# Reshaping a nanobody's interface with LolD

The nanobody covered a patch of LolD where a helix bearing methionine, leucine and isoleucine side chains ran into a loop with exposed backbone. Aromatic and charged residues from neighbouring loops and helices completed the surface. LolD is the ATP-binding protein of the lipoprotein-releasing system in Gammaproteobacteria.

Target sequence: MSNLIECRNLCKTYRDGLFDVQVLKGISFAMKRGEMISIIGASGSGKSTFLHILGTLDEASSGKIHFLNRDMMKLTSNEQAKIRNQHLGFIYQFHHLLIDFSILENVAMPLLISGMKVSQAKKEAKILLDKIGLNCCANKKPSQLSGGERQRVAIARALVNKPDLVLADEPTGNLDQSTALVIYDLIFELNKESDTAFLLVTHDAELASKMDQQFKMQDGLLIC

Starting nanobody sequence: EVQLQESGGGLVQAGGSLRLSCAASGSISNYLLGGWYRQAPGKQREVVAVIKDSGLTDYVDSVKGRFTISRDNAKNTVYLQMNSLKPEDTAVYYCNVFWDGPEWSVEWGKGTLVTVSS

The two are predicted to dock like this:
């Protein structure tokens, strides 16, 4: 089986008081190792919901998901948590760095959770911080960094555990254009170095055009 | 929400022992990682010890062999046993726990002061 992740007829319905809102209306999708794929769509089209369901951060209402040849719908909560920690990386529009931890601790945390010794986790995090140009900031807290710097830290955190797939939800949506270009260049560089697959959701059509494949999400459906 | 409260700090002479407790207001059986951290005057907070959901532990080199982290899920409490205390162990000690979710959730205690006199 050559696909890294595959889903079939993925649907999602939310209960909003007395009303059901169907956000995903039957999505089929597949992705290979090392691919960079974008999904574009308007706010409310379902792209973030789709990304979160693929990442086991939310549950599908129906359909099937296979990741690393495993049926993701059959995993226990503990097994899902291990998959998220060991095999998935997440980049959010609003970095979600742990505000009370240093930059070094933020990047090291996925390694600590996976069971790596403190000294080794810090060492590996420092190497990655150097690669992204922030080794001098290792002891700073997120509040001491610019928005672009915080986003670079979030990217490092997403990649430190060497995941098979990174899921990025509007990774530059809160950044100015020049900073956004720096972030995208970093993502492309890291993809080439690690052969990590990247699935990015965005409303920026020009950025989406630079990926290996691009899809459009409209009204809970993927269209080409 | 789970709240954490540290206790067991105080003044102790060098070579002495203290046991810190971190009581949670709710269950901690589902946490991914628990930890003790310390902040000495004028210094940055540093990790001291961690304990995983599996029970696997690790320590910073300066406390290995002297400090032991443990947990009691029935009492919803994480402990730090500190033996052979040195003046350089003087700090405010904080506990935390992490839970899994859409984002990691972290809760901190308010800290407990440990003073080690020579």
């Amino acid at each position: 089986m050559s696909n890294l992740i595959e889903c079939r007829n993925l649907c999602k319905t939310y209960r909003d008081g007395l009303f059901d809102v169907q956000v995903l209306k039957g999505i089929s999708f597949a992705m290979k190792r090392g691919e960079m794929i974008s999904i574009i769509g308007a706010s409310g089209s379902g792209k973030s919901t789709f990304l979160h369901i693929l990442g086991t951060l939310d549950e599908a209402s129906s359909g099937k998901i296979h990741f690393l040849n495993r049926d993701m719908m059959k995993l226990t909560s503990n097994e899902q948590a291990k998959i998220r920690n060991q095999h998935l990386g997440f980049i959010y529009q609003f970095h979600h760095l742990l505000i009370d931890f240093s930059i070094l601790e933020n990047v090291a945390m996925p390694l600590l959770i996976s069971g790596m010794k403190v000294s080794q986790a810090k060492k590996e995090a420092k190497i990655l911080l150097d690669k992204i140009g922030l080794n001098c900031c290792a002891n700073k807290k997120p509040s001491q960094l610019s928005g672009g710097e915080r986003q670079r830290v979030a990217i490092a955190r997403a990649l430190v555990n060497k995941p098979d797939l990174v899921l990025a939800d509007e990774p530059t949506g809160n950044l100015d254009q020049s900073t956004a270009l720096v972030i995208y260049d970093l993502i492309f560089e890291l993809n080439k170095e690690s052969d990590t697959a990247f699935l990015l959701v965005t409303h920026d059509a020009e950025l989406a055009s630079k990926m290996d494949q691009q899809f459009k999400m409209q009204d809970g459906l993927l269209i080409c | 929400e789970v709240q954490l409260q540290e206790s067991g700090g105080g003044l102790v002479q060098a070579g002495g022992s203290l046991r810190l407790s971190c009581a949670a207001s709710g269950s901690i059986s589902n946490y991914l990682l628990g930890g003790w951290y310390r902040q000495a005057p004028g210094k940055q907070r540093e990790v001291v010890a961690v304990i995983k959901d599996s029970g696997l532990t690790d320590y910073v080199d300066s406390v290995k062999g002297r400090f032991t982290i443990s947990r009691d899920n029935a009492k919803n409490t994480v402990y730090l046993q500190m033996n052979s205390l040195k003046p350089e162990d003087t700090a405010v000690y904080y506990c935390n726990v992490f839970w899994d979710g859409p984002e990691w959730s972290v809760e901190w205690g308010k800290g407990t002061l440990v003073t080690v006199s020579s």

All structures and binding outcomes here came from computation, not measurement. Residues are numbered sequentially along each chain, without an antibody numbering scheme. Each trial made one or more swaps in the incumbent, the best design up to that point, and was judged against it.

## The target helix and its flanking loops

Trial 1 made the swap L33G in the binder's CDR1, removing a leucine that rested against target I113. The predicted effect was negative, and the starting design stayed. The variant could not be placed reliably on LolD. Glycine offers no side chain and loosens the backbone, either of which may have hurt.

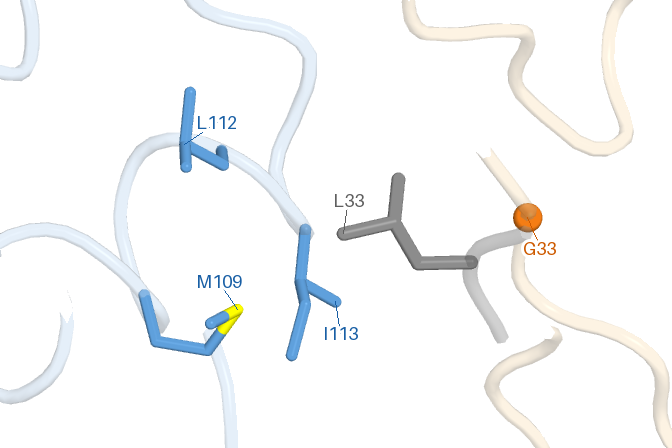
Binder swap L33G near target M109, L112 and I113, with the old side chain gray, the new residue orange and target residues blue. Throughout, dashed lines are the polar contacts of just the one model drawn; the text goes by what most predictions agree on, which may be fewer bonds.

Trial 2 tried D58I in CDR2, where the aspartate lay against target K117 and V118 and hydrogen-bonded to the V118 backbone. The swap had a negative predicted effect and was dropped. No dependable binding arrangement emerged, but an isoleucine side chain cannot form that hydrogen bond, which was a plausible cost.

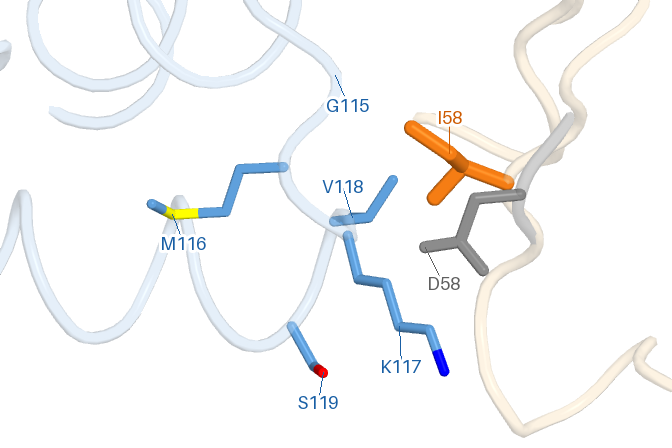
D58I laid onto the earlier design's pose, beside target G115 through S119.

Trial 3 introduced L32Y, replacing another CDR1 leucine that touched target I113. Its predicted effect was negative, so the leucine remained. The variant's position on the target was uncertain. A longer, rigid ring with a polar tip may have fitted this nonpolar spot less well.

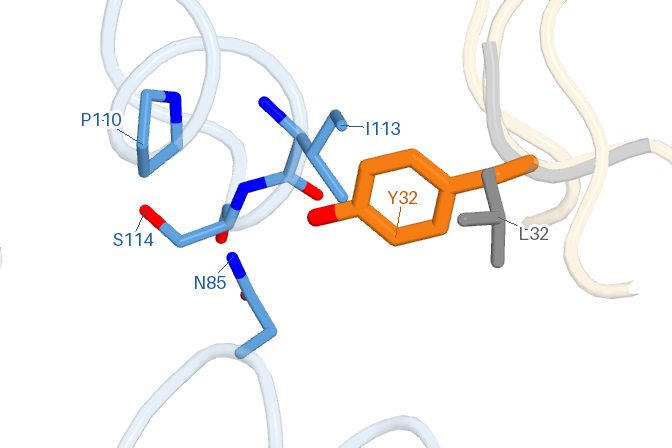
L32Y laid onto the earlier design's pose, with target N85, P110, I113 and S114.

Trial 4 paired F98G with P102T in CDR3. Binder F98 had contacted target L98, F101 and M109, while the backbone of binder P102 hydrogen-bonded to target Y92. Together the swaps had a negative predicted effect, and neither was kept. With no trustworthy complex to inspect, lost packing and a more flexible loop were both possible causes, and neither swap could be singled out.

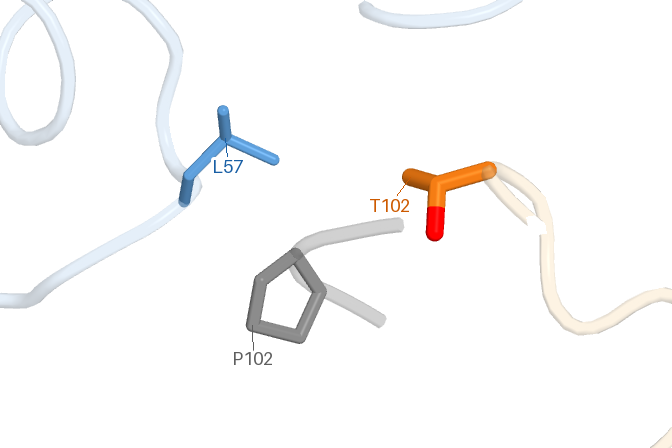
P102T laid onto the earlier design's pose, near target L57.

Trial 5 made the CDR2 swap L56W, at a leucine that touched target G115. The predicted effect was positive, and the variant became the incumbent. The tryptophan kept that contact and extended along target M116 and K117. Glycine leaves a loop's backbone accessible, and the broad indole ring probably covered this stretch more fully than leucine could.

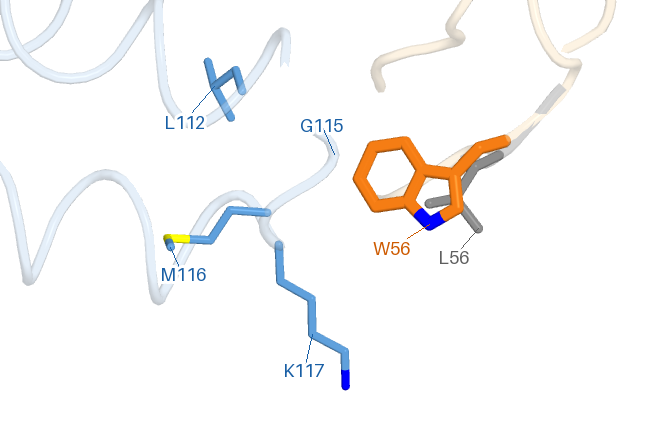
L56W with target L112, G115, M116 and K117.

## The nonpolar centre and its rim

Trial 6 tested L33I in the design now carrying W56, with binder L33 still leaning on target I113. The predicted effect was strongly negative, and the swap was discarded. No reliable placement was found. Isoleucine is the same size as leucine but branches closer to the backbone, so its shape may have been awkward in these surroundings.

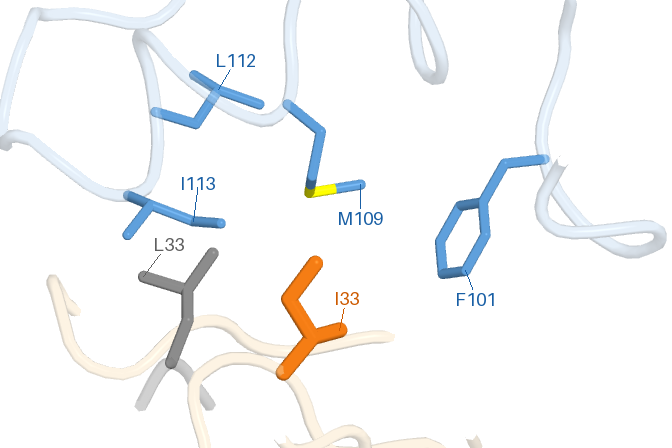
L33I with target F101, M109, L112 and I113.

Trial 7 made the swap F98V, shrinking the CDR3 residue that sat against target L98, F101 and M109. This had a strongly positive predicted effect, and V98 was carried forward with W56. The valine retained contact with target M109. Elsewhere, binder W104 reached target L98, and binder L33 lost target I113. The phenylalanine may have crowded the centre, with valine letting the surrounding residues settle. A side chain that touches more of the target is not necessarily a better fit.

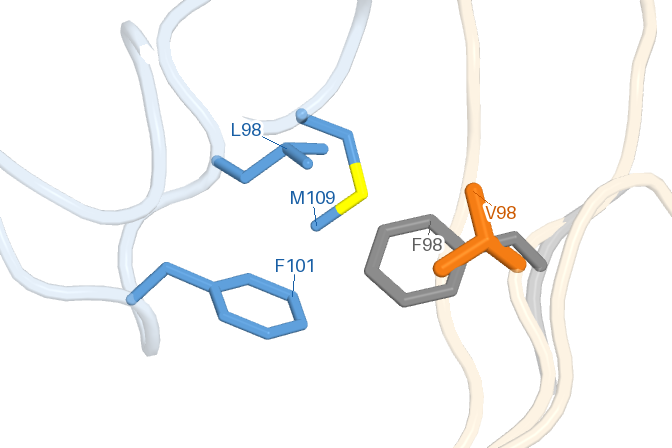
F98V with target L98, F101 and M109.

Trial 8 introduced E103S in CDR3, where the glutamate both lay against target H96 and hydrogen-bonded to it. The predicted effect was neutral, and the incumbent kept E103. Serine still touched the histidine but made no hydrogen bond. That bond probably added little, as often happens when water can satisfy the same polar groups.

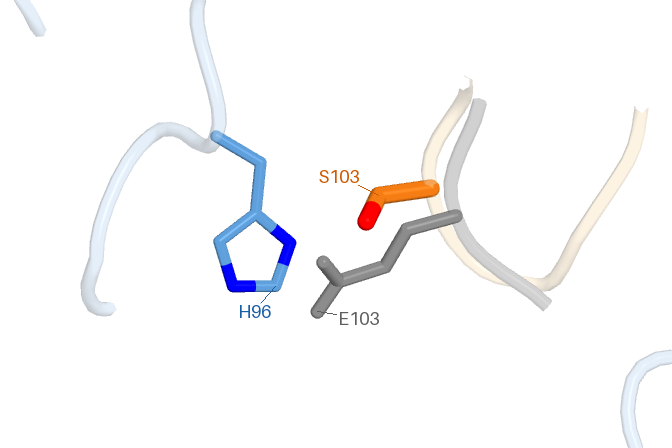
E103S beside target H96.

Trial 9 tried D58F, replacing the binder aspartate that contacted target K117 and V118 and bonded to the latter's backbone. The swap was rejected for a strongly negative predicted effect. The complex was too uncertain to read for contacts. With both isoleucine and phenylalanine faring worse, the position seemed to favor a small polar group able to pair with backbone.

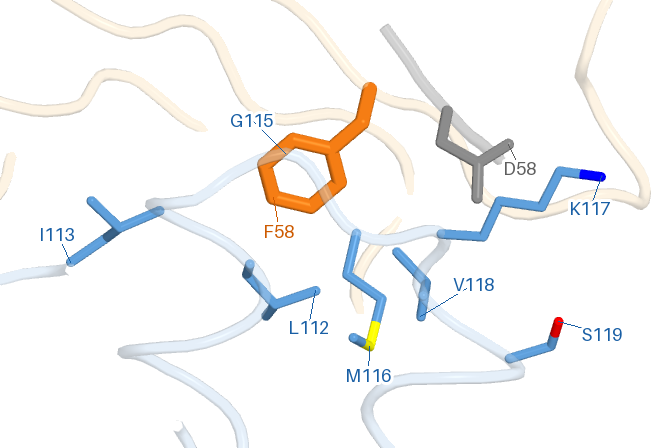
D58F with target residues including M116, K117, V118 and S119.

Trial 10 made the swap L33Y, at a binder leucine that now rested on target L112. The predicted effect was negative by a large margin, and L33 stayed. The variant had no well-defined position on LolD. Tyrosine was possibly too bulky or too polar for the space beside the helix.

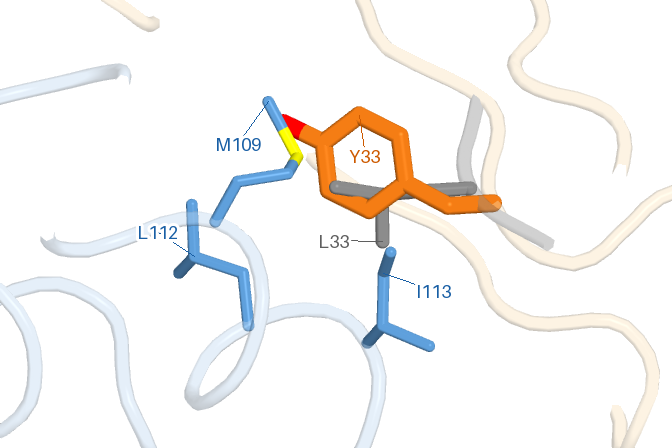
L33Y with target M109, L112 and I113.

Trial 11 repeated L33I, this time with binder V98 present and the leucine touching target L112. The predicted effect was essentially nil, leaving the incumbent unchanged. Isoleucine contacted both target L112 and I113. Only F98V separated this background from the one in trial 6, where the same swap had been very costly, so the smaller residue at 98 may have made room for it. A swap's value can depend on what else has changed.

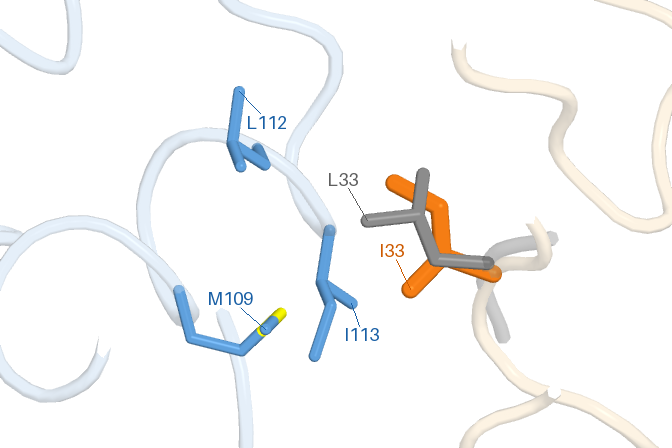
L33I beside target M109, L112 and I113.

Trial 12 tested V98A, trimming the binder valine that touched target M109. A strongly negative predicted effect followed, and valine was retained. No convincing complex was obtained. The series suggested a preferred size at this position, with phenylalanine too large and alanine too small to fill the space against the methionine.

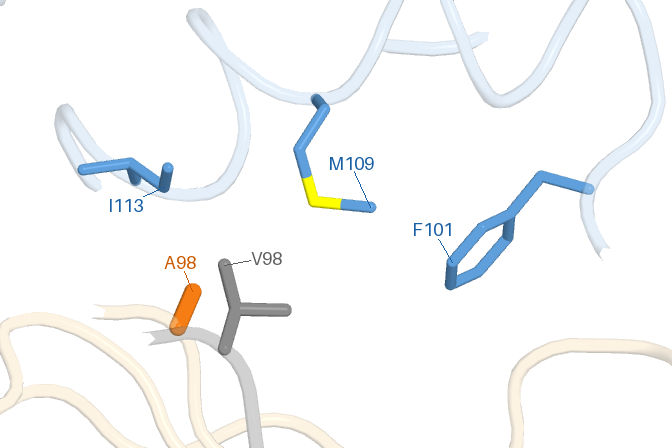
V98A with target F101, M109 and I113.

## The CDR2 and CDR3 sides of the site

Trial 13 combined K52V and W56L in CDR2. Binder K52 had touched target I113 and hydrogen-bonded to its backbone, while W56 covered target G115, M116 and K117. The pair's predicted effect was neutral, so K52 and W56 stayed. Valine touched I113 without the bond, L56 made no lasting target contact, and binder V98 lost target M109. These losses did not explain the unchanged result. K52V may have offset the removal of tryptophan, or W56 may have mattered less by then.

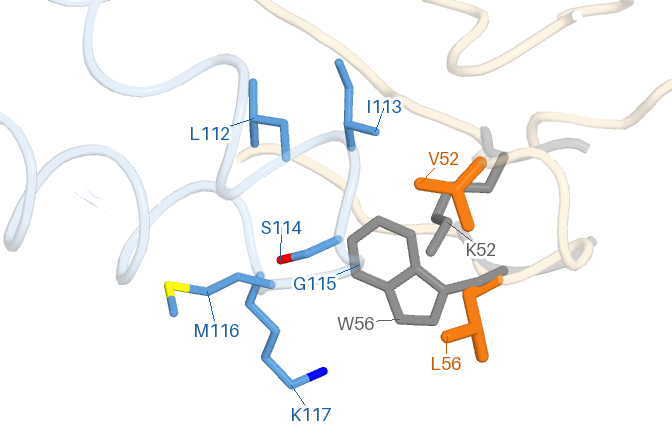
K52V and W56L with target L112 through K117.

Trial 14 joined L33A with D100A. Binder L33 had rested on target L112, and binder D100 in CDR3 had formed a salt bridge with target R84. The predicted effect was strongly negative, and both swaps were dropped. The variant could not be positioned with confidence. Losing nonpolar bulk, losing the charge pair, or both could have been responsible.

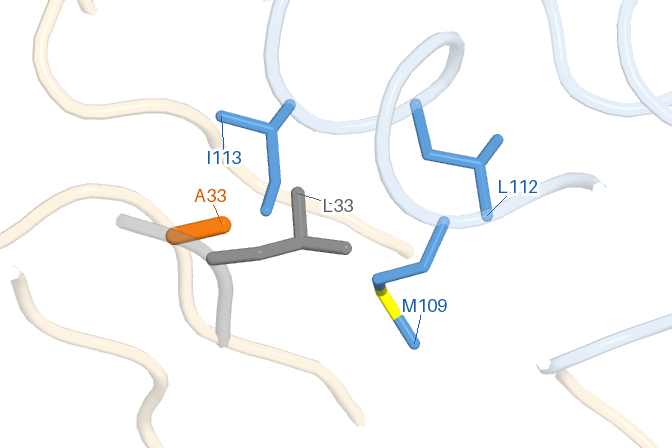
L33A with target M109, L112 and I113.

Trial 15 paired G101F with V106A in CDR3. Binder G101 had only grazed target L57, while binder V106 sat against target F101. Their joint predicted effect was strongly positive, and both entered the incumbent. The binder's new F101 lay against target L57 and R84, whereas A106 just brushed target L98 and F101. Binder E103 gained contact with target Y92, and binder W104 gained target H96 and R157 while leaving L98.

An aromatic ring suits both a leucine and the flat end of an arginine, so the phenylalanine probably supplied useful packing. The smaller alanine may also have let CDR3 shift. Neither swap was tested alone, so the credit belonged to the pair.

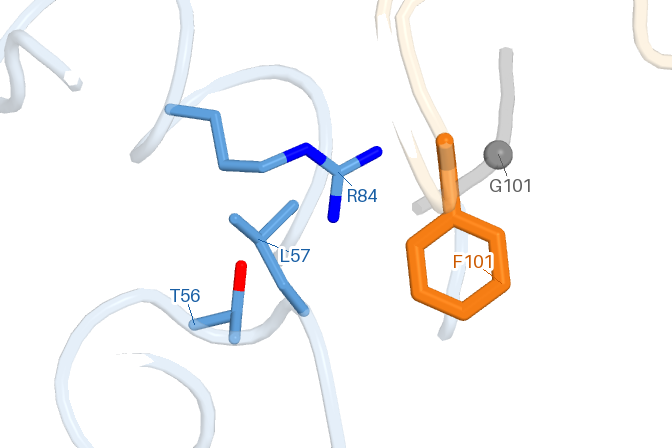
G101F with target T56, L57 and R84.

Trial 16 combined K52Y with W104L. Binder K52 had contacted target I113 and bonded to its backbone, and binder W104 had nestled among target Y92, H96, M109, P110, I113 and R157. The predicted effect was strongly negative, and the incumbent stood. Y52 touched target L112 and G115 and hydrogen-bonded to the M116 backbone, but L104 reached only target L98 and R157. Binder A106 settled against target L98 and F101, while binder L33 lost target L112 and binder E103 lost target Y92. Leucine probably could not fill the space left by tryptophan, although K52Y may have shared the blame.

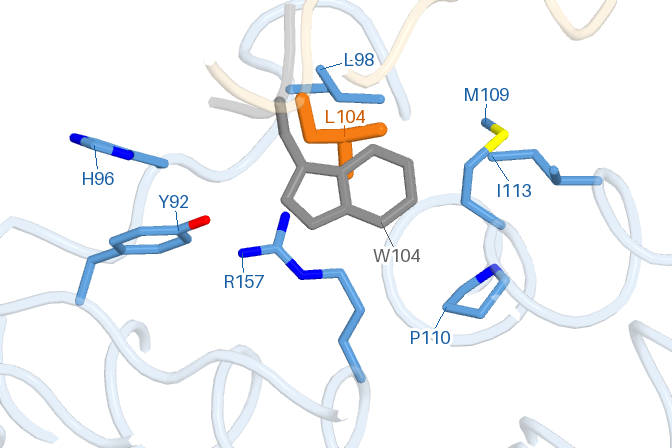
W104L with target Y92, H96, L98, M109, P110, I113 and R157.

## The whole interface

The best design overall came from trial 15 and carried L56W, F98V, G101F and V106A. Relative to the start, their combined predicted effect was strongly positive, and the interface was modelled with confidence.

Final nanobody sequence: EVQLQESGGGLVQAGGSLRLSCAASGSISNYLLGGWYRQAPGKQREVVAVIKDSGWTDYVDSVKGRFTISRDNAKNTVYLQMNSLKPEDTAVYYCNVVWDFPEWSAEWGKGTLVTVSS

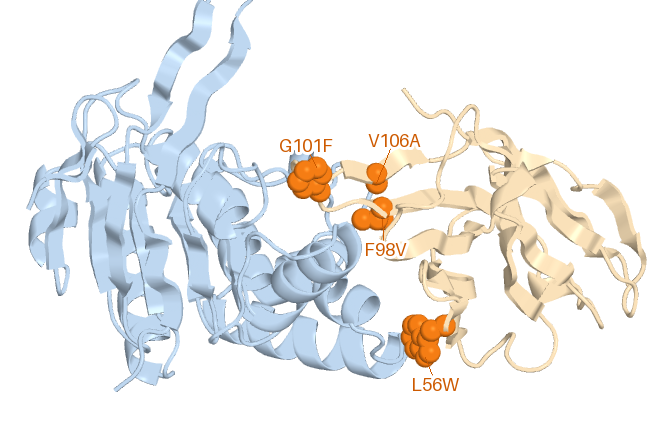
The whole final complex, with the target pale blue, the binder pale orange and side chains that differ from the start as orange spheres.

The predictions favored a closely fitted nonpolar centre. On the binder, that meant a medium-sized valine at 98 against target F101 and M109, and leucines at 32 and 33 against target I113 and L112. Isoleucine at 33 was tolerated only alongside V98. The broad ring of binder W104 appeared to anchor CDR3, although it was never changed alone. Framework residues Y37 and W108 also touched target F101, but went untested.

Toward the edges, the predictions favored aromatic cover: binder W56 along target G115 to K117, though it was dispensable alongside K52V, and binder F101 against target L57 and R84, together with a small alanine at 106. They also favored keeping binder D58 paired with the target V118 backbone. The salt bridge from binder D100 to target R84 persisted without being tested alone, while the hydrogen bond from binder E103 seemed expendable.

The binder changes to avoid, by these predictions, were nonpolar replacements at 58, tyrosine at 32 or 33, glycine at 33, and either phenylalanine or a very small residue at 98. Shrinking W104 or removing the charge of D100 also looked risky, on the evidence of paired swaps only.